# Reading a minibinder's interface with peptidase M54

A tryptophan on a loop marks this site on a bacterial peptidase M54, with histidines and phenylalanines nearby. The binder is a helical miniprotein of 63 residues.

Target sequence: MIRIVTLSEFPPDVIDFVTRRLHAAYGMGCELEGEGEIPADALDDEQSAYDAVKVVDEMDDDVTLYADDKIVYLTNEPLTAPPGPMGRGPVDGYAQYGGGKALVTAHGLPDKGLPLEVGLAKRAAHYVGHLWDLHHCFDPRCAMHPGWSPGFAAYPEVALCLFDREKSERKIKLGSS

Starting binder: GKIFDLVVEYLEENFSDYREKHRTLERAEDFIKERGFDLYLADSDEEENREIFRAFKEYEKRR

The two are predicted to dock like this:
């Protein structure tokens, strides 16, 4: 099950679009689980953006997680990554590698040339893929293609390429056993 | 540029088989992550990007 938790207000039609596209992309049930608030203490003052790792780490969910359950938090706030060799900078999401939780933002999507619901669904599909151990993809039609690429806006489809679809199916089957 | 762009150019120049391109990209991402980098992060240090990419290519030759 892919469970959606909103941390900002979203039109119901946007959430419905995202859940249906995630279900289609991964062959898994996908539902709006609930609402929450982005933790104020995760705000990085220097970046004027929320630290995506802190947000995910600080979210407290009352729901029981089964082995194959994934939680996707949705926000419209700007996000930043923690410092690394390249420095801190803006990101469109974060996923716990091999984990159960991801965070995705709608921030900046009006500037990408896609309808909000399409862009958000593409971002969500991308980070759900990382939760199932998918790597990035060179095919701009694949949800695992990097979101900063010019190809992001060129293709409105929310889908995996054949290679990543087959890989995700294997990963989901193993996690369900 | 990003390390990802260097890797994609390498794939386009050296591989025609779709699955081999994917497997090679996966190995590149793993190699780079093990060294504390990320394929898709913006990077202003082009020389460091080229050095890690050259190291990946050398690793692939010896694989």
């Amino acid at each position: 099950m892919i469970r959606i938790v909103t941390l900002s207000e979203f039109p119901p039609d946007v959430i419905d679009f995202v859940t249906r596209r995630l279900h289609a992309a991964y062959g898994m049930g996908c539902e709006l689980e609930g609402e929450g608030e982005i933790p104020a203490d995760a705000l990085d003052d220097e970046q004027s953006a929320y630290d995506a790792v802190k947000v995910v780490d600080e979210m407290d969910d009352d729901v029981t997680l089964y082995a194959d359950d994934k939680i996707v938090y949705l926000t419209n706030e700007p996000l930043t990554a923690p410092p690394g060799p390249m420095g801190r900078g803006p990101v469109d999401g974060y996923a716990q590698y091999g984990g159960g939780k991801a965070l995705v933002t709608a921030h900046g999507l009006p500037d990408k040339g896609l309808p909000l619901e399409v862009g958000l669904a593409k971002r969500a599909a991308h980070y759900v893929g990382h939760l199932w151990d998918l790597h990035h993809c060179f095919d701009p039609r694949c949800a695992m293609h990097p979101g900063w690429s010019p190809g992001f806006a060129a293709y409105p489809e929310v889908a995996l390429c054949l290679f990543d679809r087959e890989k995700s199916e294997r990963k989901i089957k193993l996690g369900s056993s | 540029g990003k390390i990802f762009d260097l890797v994609v150019e390498y794939l386009e120049e050296n591989f025609s088989d779709y699955r081999e391109k994917h497997r090679t990209l996966e190995r590149a991402e793993d190699f780079i992550k093990e060294r504390g980098f990320d394929l898709y992060l913006a990077d202003s240090d082009e020389e460091e990007n080229r050095e890690i990419f050259r190291a990946f290519k050398e690793y692939e030759k010896r694989r």

All structures and outcomes here come from computation, not measurement. Residues numbered up to 63 below are the binder's, and higher numbers are the target's. Each mutant is made from the running best, initially the starting binder, and compared with it.

## 1. Glu29→Tyr

Is Glu29→Tyr predicted to bind less well than the running best? Yes, much weaker binding is predicted. On helix 2, Glu29 packs against target His135 and His136 and hydrogen-bonds to the His136 side chain and backbone. Tyrosine keeps only the His135 contact, and the binder shifts. These histidines probably suit a carboxylate better than a bulky neutral ring.

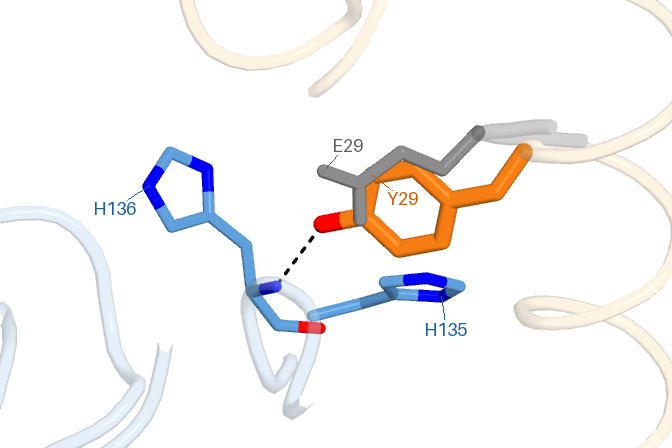
Glu29→Tyr beside His135 and His136, with the old side chain gray, the new one orange and target residues blue. Each close-up shows one of several predicted models, with close polar atoms joined by dashes; some don't hold up in repeat predictions, and the text doesn't count them.

## 2. Asp43→Ser

Is Asp43→Ser predicted to impair binding? No, it is predicted to improve it, and this mutant becomes the running best. The loop aspartate only grazes target Met86, whereas serine settles against it, perhaps because a small neutral group suits a nonpolar neighbour. Elsewhere, Tyr18 gains a hydrogen bond to Asp139, while Tyr40 loses its backbone bond to Trp148.

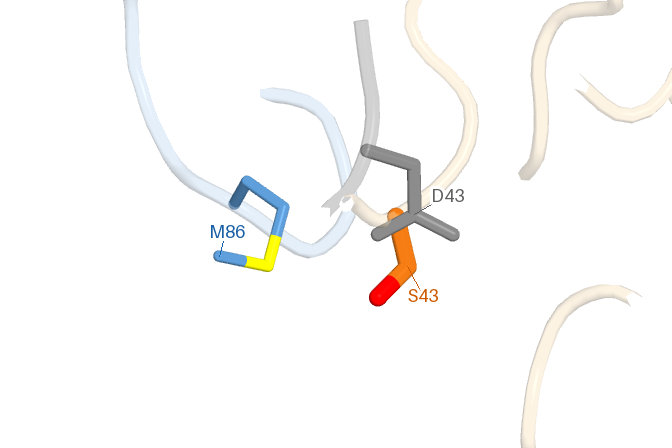
Asp43→Ser beside target Met86.

## 3. Phe4→Met

What verdict would you give Phe4→Met? Very unfavourable; predicted binding falls sharply. Phe4, on helix 1, lies against target His145, Pro146 and Trp148. With methionine, the binder cannot be placed reliably, suggesting that a flexible hydrophobic chain cannot replace a flat ring here.

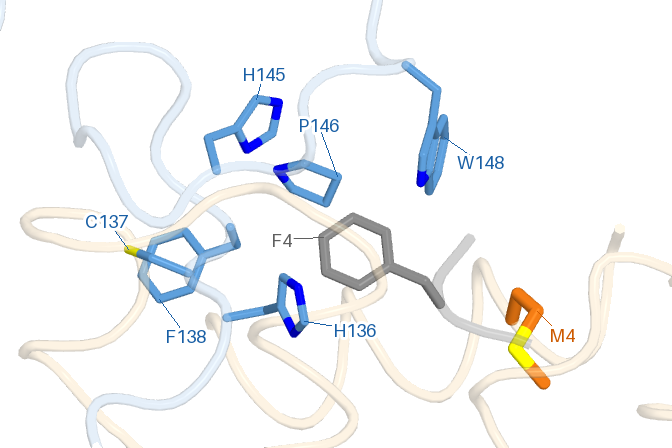
Phe4→Met laid onto the earlier pose, near target His145, Pro146 and Trp148.

## 4. Glu26→Arg

Weaker or stronger: the binder with Glu26→Arg? Much weaker, by prediction. Glu26, on helix 2, touches target His135 and Phe163 and forms a salt bridge with Lys167, despite acidic Asp164 nearby. Arginine loses the bridge and the Phe163 contact. It bonds to the His136 backbone, but Glu29 stops doing so. Pairing with Lys167 apparently matters more than escaping Asp164.

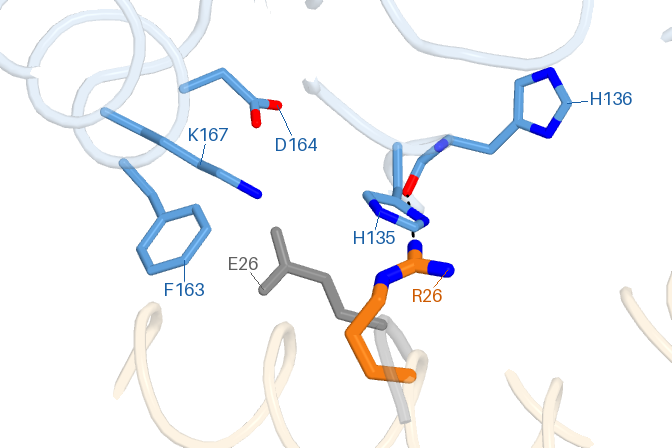
Glu26→Arg among target His135, His136, Phe163, Asp164 and Lys167.

## 5. Phe4→Tyr

Is Phe4→Tyr expected to bind less well than the running best? No, it is expected to do about as well, and Phe4 stays. Tyrosine gives up target His145 and Pro146 but still rests on Trp148. Given the methionine result, an aromatic ring against this tryptophan seems to be what counts.

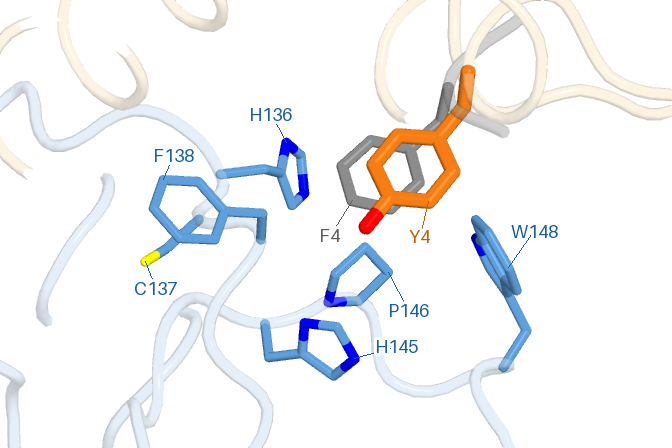
Phe4→Tyr near target His145, Pro146 and Trp148.

## 6. Glu29→Lys

Does Glu29→Lys leave predicted binding better or worse? Far worse, as modelled. Glutamate's hydrogen bonds to target His136 give way to an uncertain binding arrangement. Lysine reverses the charge and cannot accept hydrogen bonds, either of which could explain the loss.

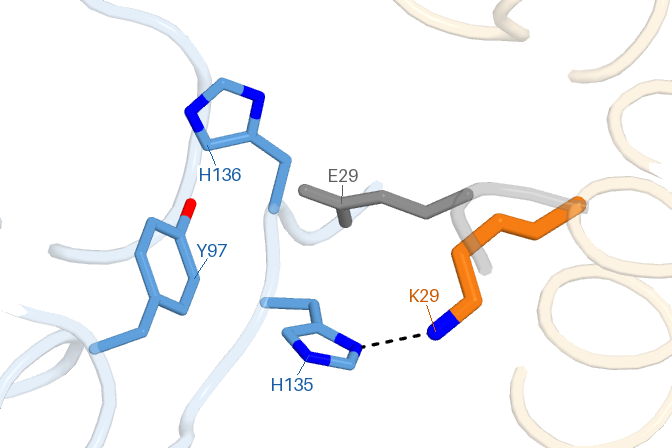
Glu29→Lys near target Tyr97, His135 and His136.

## 7. Lys2→Ala

Is weaker binding expected from Lys2→Ala? Yes, weaker binding is predicted. Lys2, in the N-terminal loop, lies against target Trp148, and alanine makes no lasting contact. A long side chain probably helps cover the ring. Tyr18 also moves from Phe138 and Asp139 to Phe163, so the cause may not be purely local.

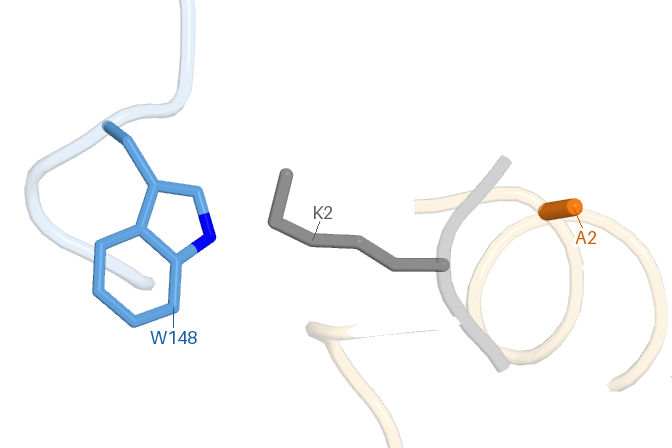
Lys2→Ala beside target Trp148.

## 8. Phe37→Ala

Does Phe37→Ala impair predicted binding? Yes, severely. This loop phenylalanine rests on target Pro85, and with alanine no dependable pose emerges. Aromatic rings pack well against proline, and a methyl group probably offers too little surface.

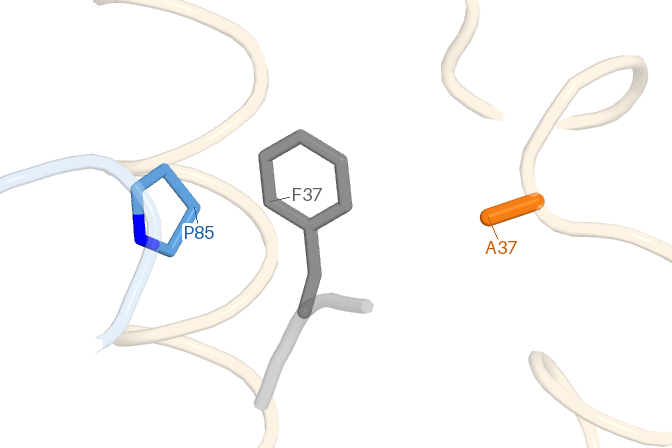
Phe37→Ala laid onto the earlier pose, beside target Pro85.

## 9. Asp5→Ala

What verdict would you give Asp5→Ala? Unfavourable; computed binding goes down. Asp5, on helix 1, touches target Trp148, while alanine has no consistent partner. Tyr18 again leaves Phe138 and Asp139 for Phe163. The aspartate may help set how the binder sits.

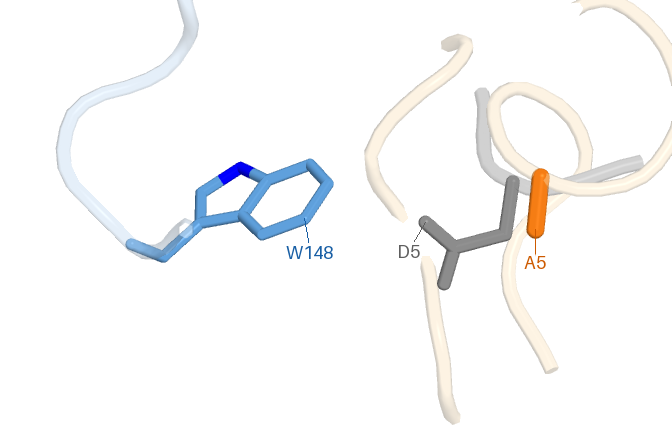
Asp5→Ala beside target Trp148.

## 10. Asp5→Arg

Weaker or stronger: the binder with Asp5→Arg? Weaker, in the prediction. Arginine keeps the contact with target Trp148, yet Tyr18 moves as it does with alanine. Touching the tryptophan is evidently not enough. Aspartate's charge or shape may matter, though the contacts do not show how.

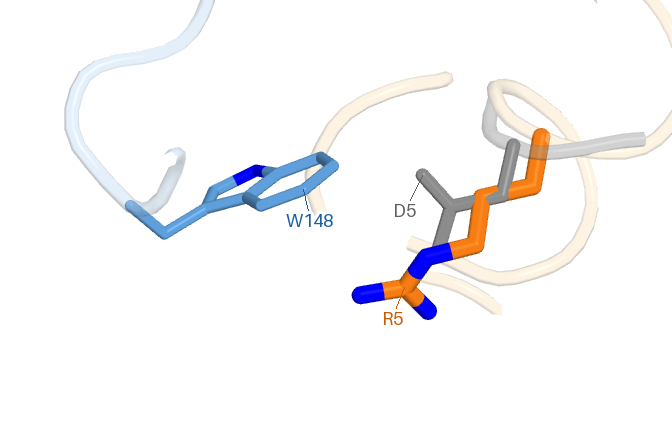
Asp5→Arg beside target Trp148.

## 11. Asp30→Asn

Is Asp30→Asn expected to bind less well than the running best? Yes, far less well, as computed. Asp30, on helix 2, packs against target His135 and hydrogen-bonds to it; asparagine merely brushes it. The side chains are similar in size, so the carboxylate is probably what this histidine favors.

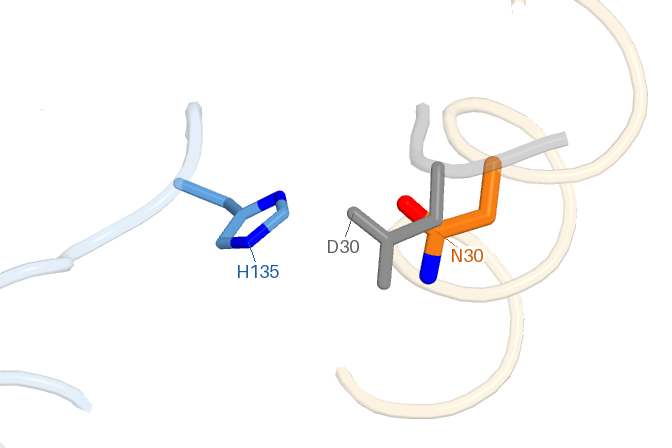
Asp30→Asn beside target His135.

## 12. Tyr40→Val

Does Tyr40→Val leave predicted binding better or worse? Far better, as modelled, and this mutant becomes the running best, keeping Ser43. The loop tyrosine touches only target Trp148. Valine nestles against His136, Pro146 and Trp148 and restores the backbone hydrogen bond to Trp148, while Phe4 gains contact with Cys137. A compact hydrophobic side chain seems to let the loop sit closer.

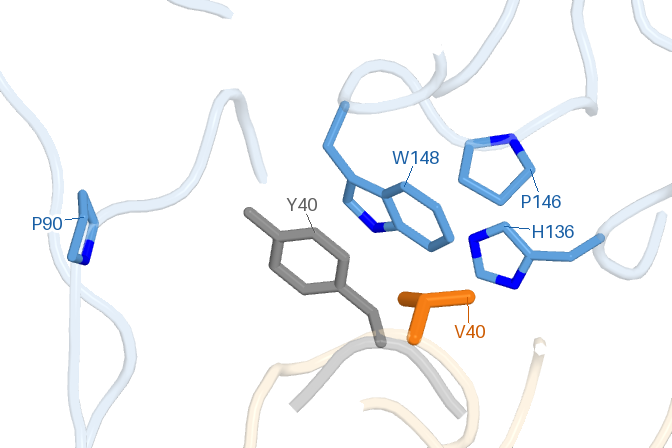
Tyr40→Val among target Pro90, His136, Pro146 and Trp148.

## 13. Arg19→Met

Is weaker binding predicted for Arg19→Met? Yes, much weaker binding is expected. Arg19, on helix 2, lies along target Phe163 and forms a salt bridge with Glu166. With methionine, the binder's placement becomes unreliable. Methionine offers a long nonpolar chain but no charge, which points to the salt bridge as the important loss.

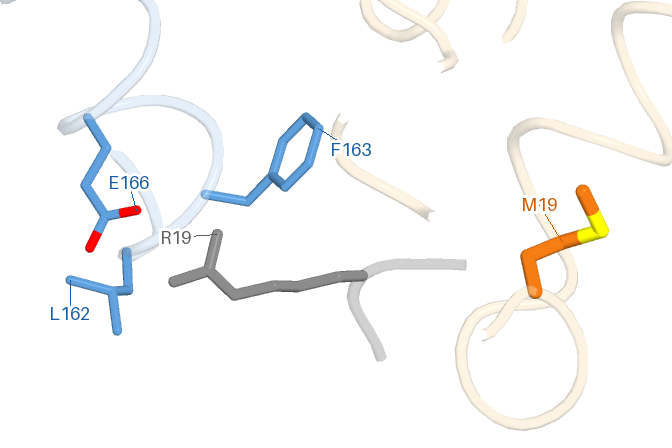
Arg19→Met laid onto the earlier pose, near target Leu162, Phe163 and Glu166.

## 14. Glu29→His

Is Glu29→His predicted to impair binding? Yes, greatly. In the running best, Glu29 hydrogen-bonds to target Tyr97 as well as His136. Histidine bonds to His135 instead and loses those partners. A polar side chain alone apparently cannot do the glutamate's job.

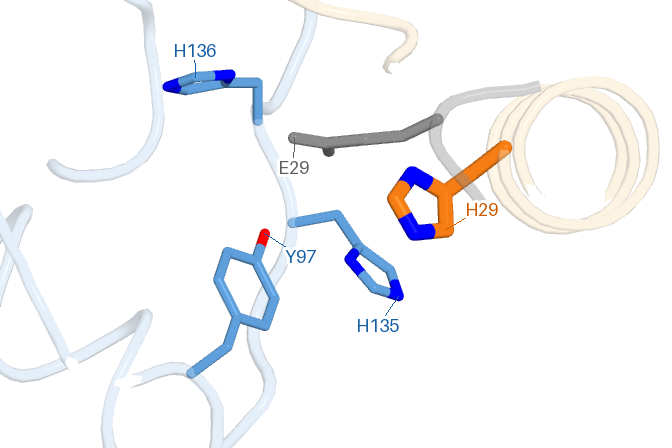
Glu29→His near target Tyr97, His135 and His136.

## 15. Glu20→Asp

What verdict would you give Glu20→Asp? Neutral; predicted binding is about flat, and Glu20 stays. Neither side chain at this helix 2 position keeps contact with the target, and the charge is unchanged. Val8 loses touch with target Phe138 at no evident cost.

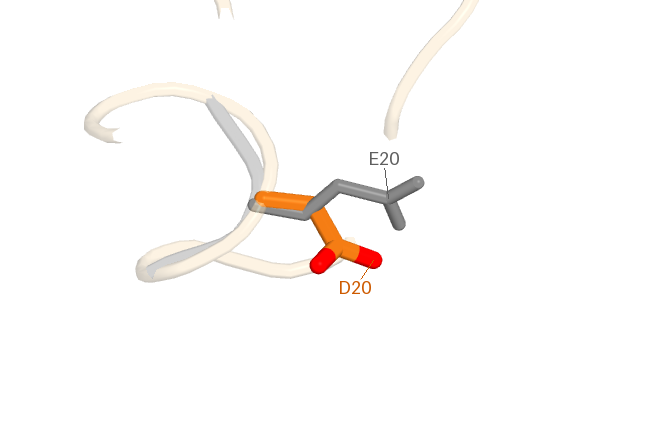
Glu20→Asp, with no target residue close enough to draw.

## 16. Phe37→Thr

Weaker or stronger: the binder with Phe37→Thr? Much weaker, by prediction. Phe37 now covers target Met86 as well as Pro85. Threonine, like alanine, leaves the complex poorly defined, supporting the idea that this patch needs a large nonpolar side chain.

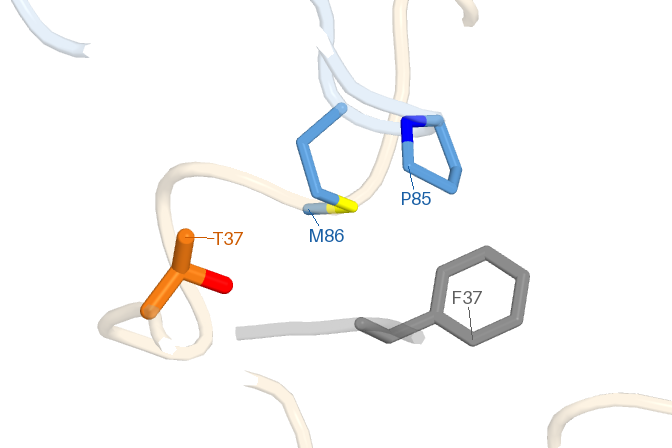
Phe37→Thr laid onto the earlier pose, beside target Pro85 and Met86.

## 17. Val40→Pro

Is Val40→Pro expected to bind less well than the running best? Yes, less well, as computed. Proline only skims target Tyr97 and His136, losing valine's packing on Pro146 and Trp148 and its backbone bond to Trp148. Proline is compact too, but it restricts the backbone and lacks an amide hydrogen, which may keep the loop from seating.

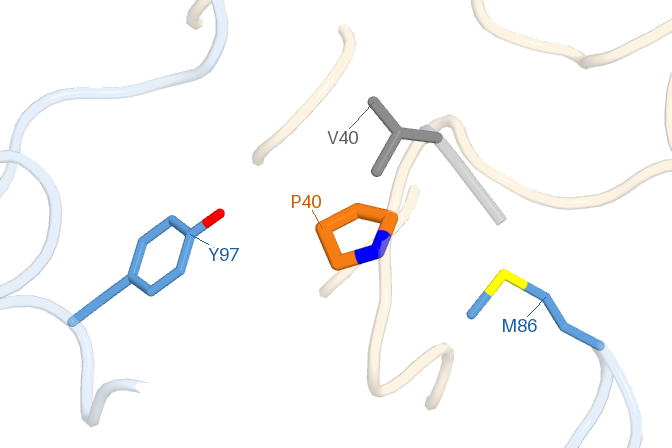
Val40→Pro with the old binder laid onto the new pose, near target Met86 and Tyr97.

## 18. Glu29→Gln

Does Glu29→Gln leave predicted binding better or worse? Far worse, as modelled. Glutamine retains the hydrogen bonds to target Tyr97 and His136, but packing loosens between position 29 and His136, Asp30 and His135, and Phe37 and Pro85. Since even this close mimic loses so much, the negative charge is probably the key feature.

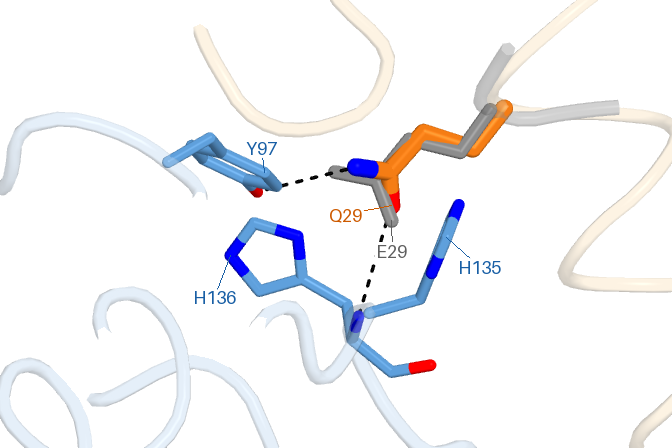
Glu29→Gln near target Tyr97, His135 and His136.

## The overall best

The best design carries Tyr40→Val + Asp43→Ser. It is predicted to bind far better than the starting binder, with a confidently modelled interface.

Final binder: GKIFDLVVEYLEENFSDYREKHRTLERAEDFIKERGFDLVLASSDEEENREIFRAFKEYEKRR

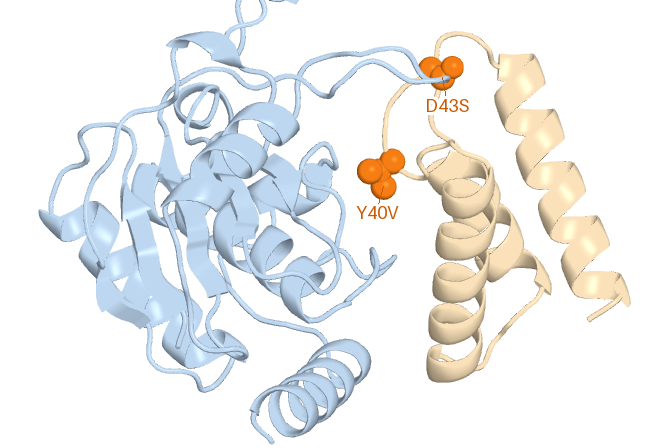
The final complex, with the target pale blue, the binder pale orange and the side chains that differ from the start as orange spheres.

## What this target wants

Along helix 2, the predictions favor matched charges: Glu29 and Asp30 at target His135 and His136, Glu26 facing Lys167, and Arg19 facing Glu166. Tyr18, Lys21, His22 and Leu25 cover target Phe138, though none is tested by an edit.

Around target Trp148, the predictions favor an aromatic ring at binder position 4, Lys2 and Asp5 left in place, and a compact valine at 40 whose backbone can hydrogen-bond. By Pro85 and Met86, they favor a large phenylalanine at 37 and a small neutral serine at 43.

The predictions argue against removing or reversing those helix 2 charges, even with look-alike amides. They also disfavor methionine at 4, small side chains at 2 or 37, and either proline or bulky tyrosine at 40.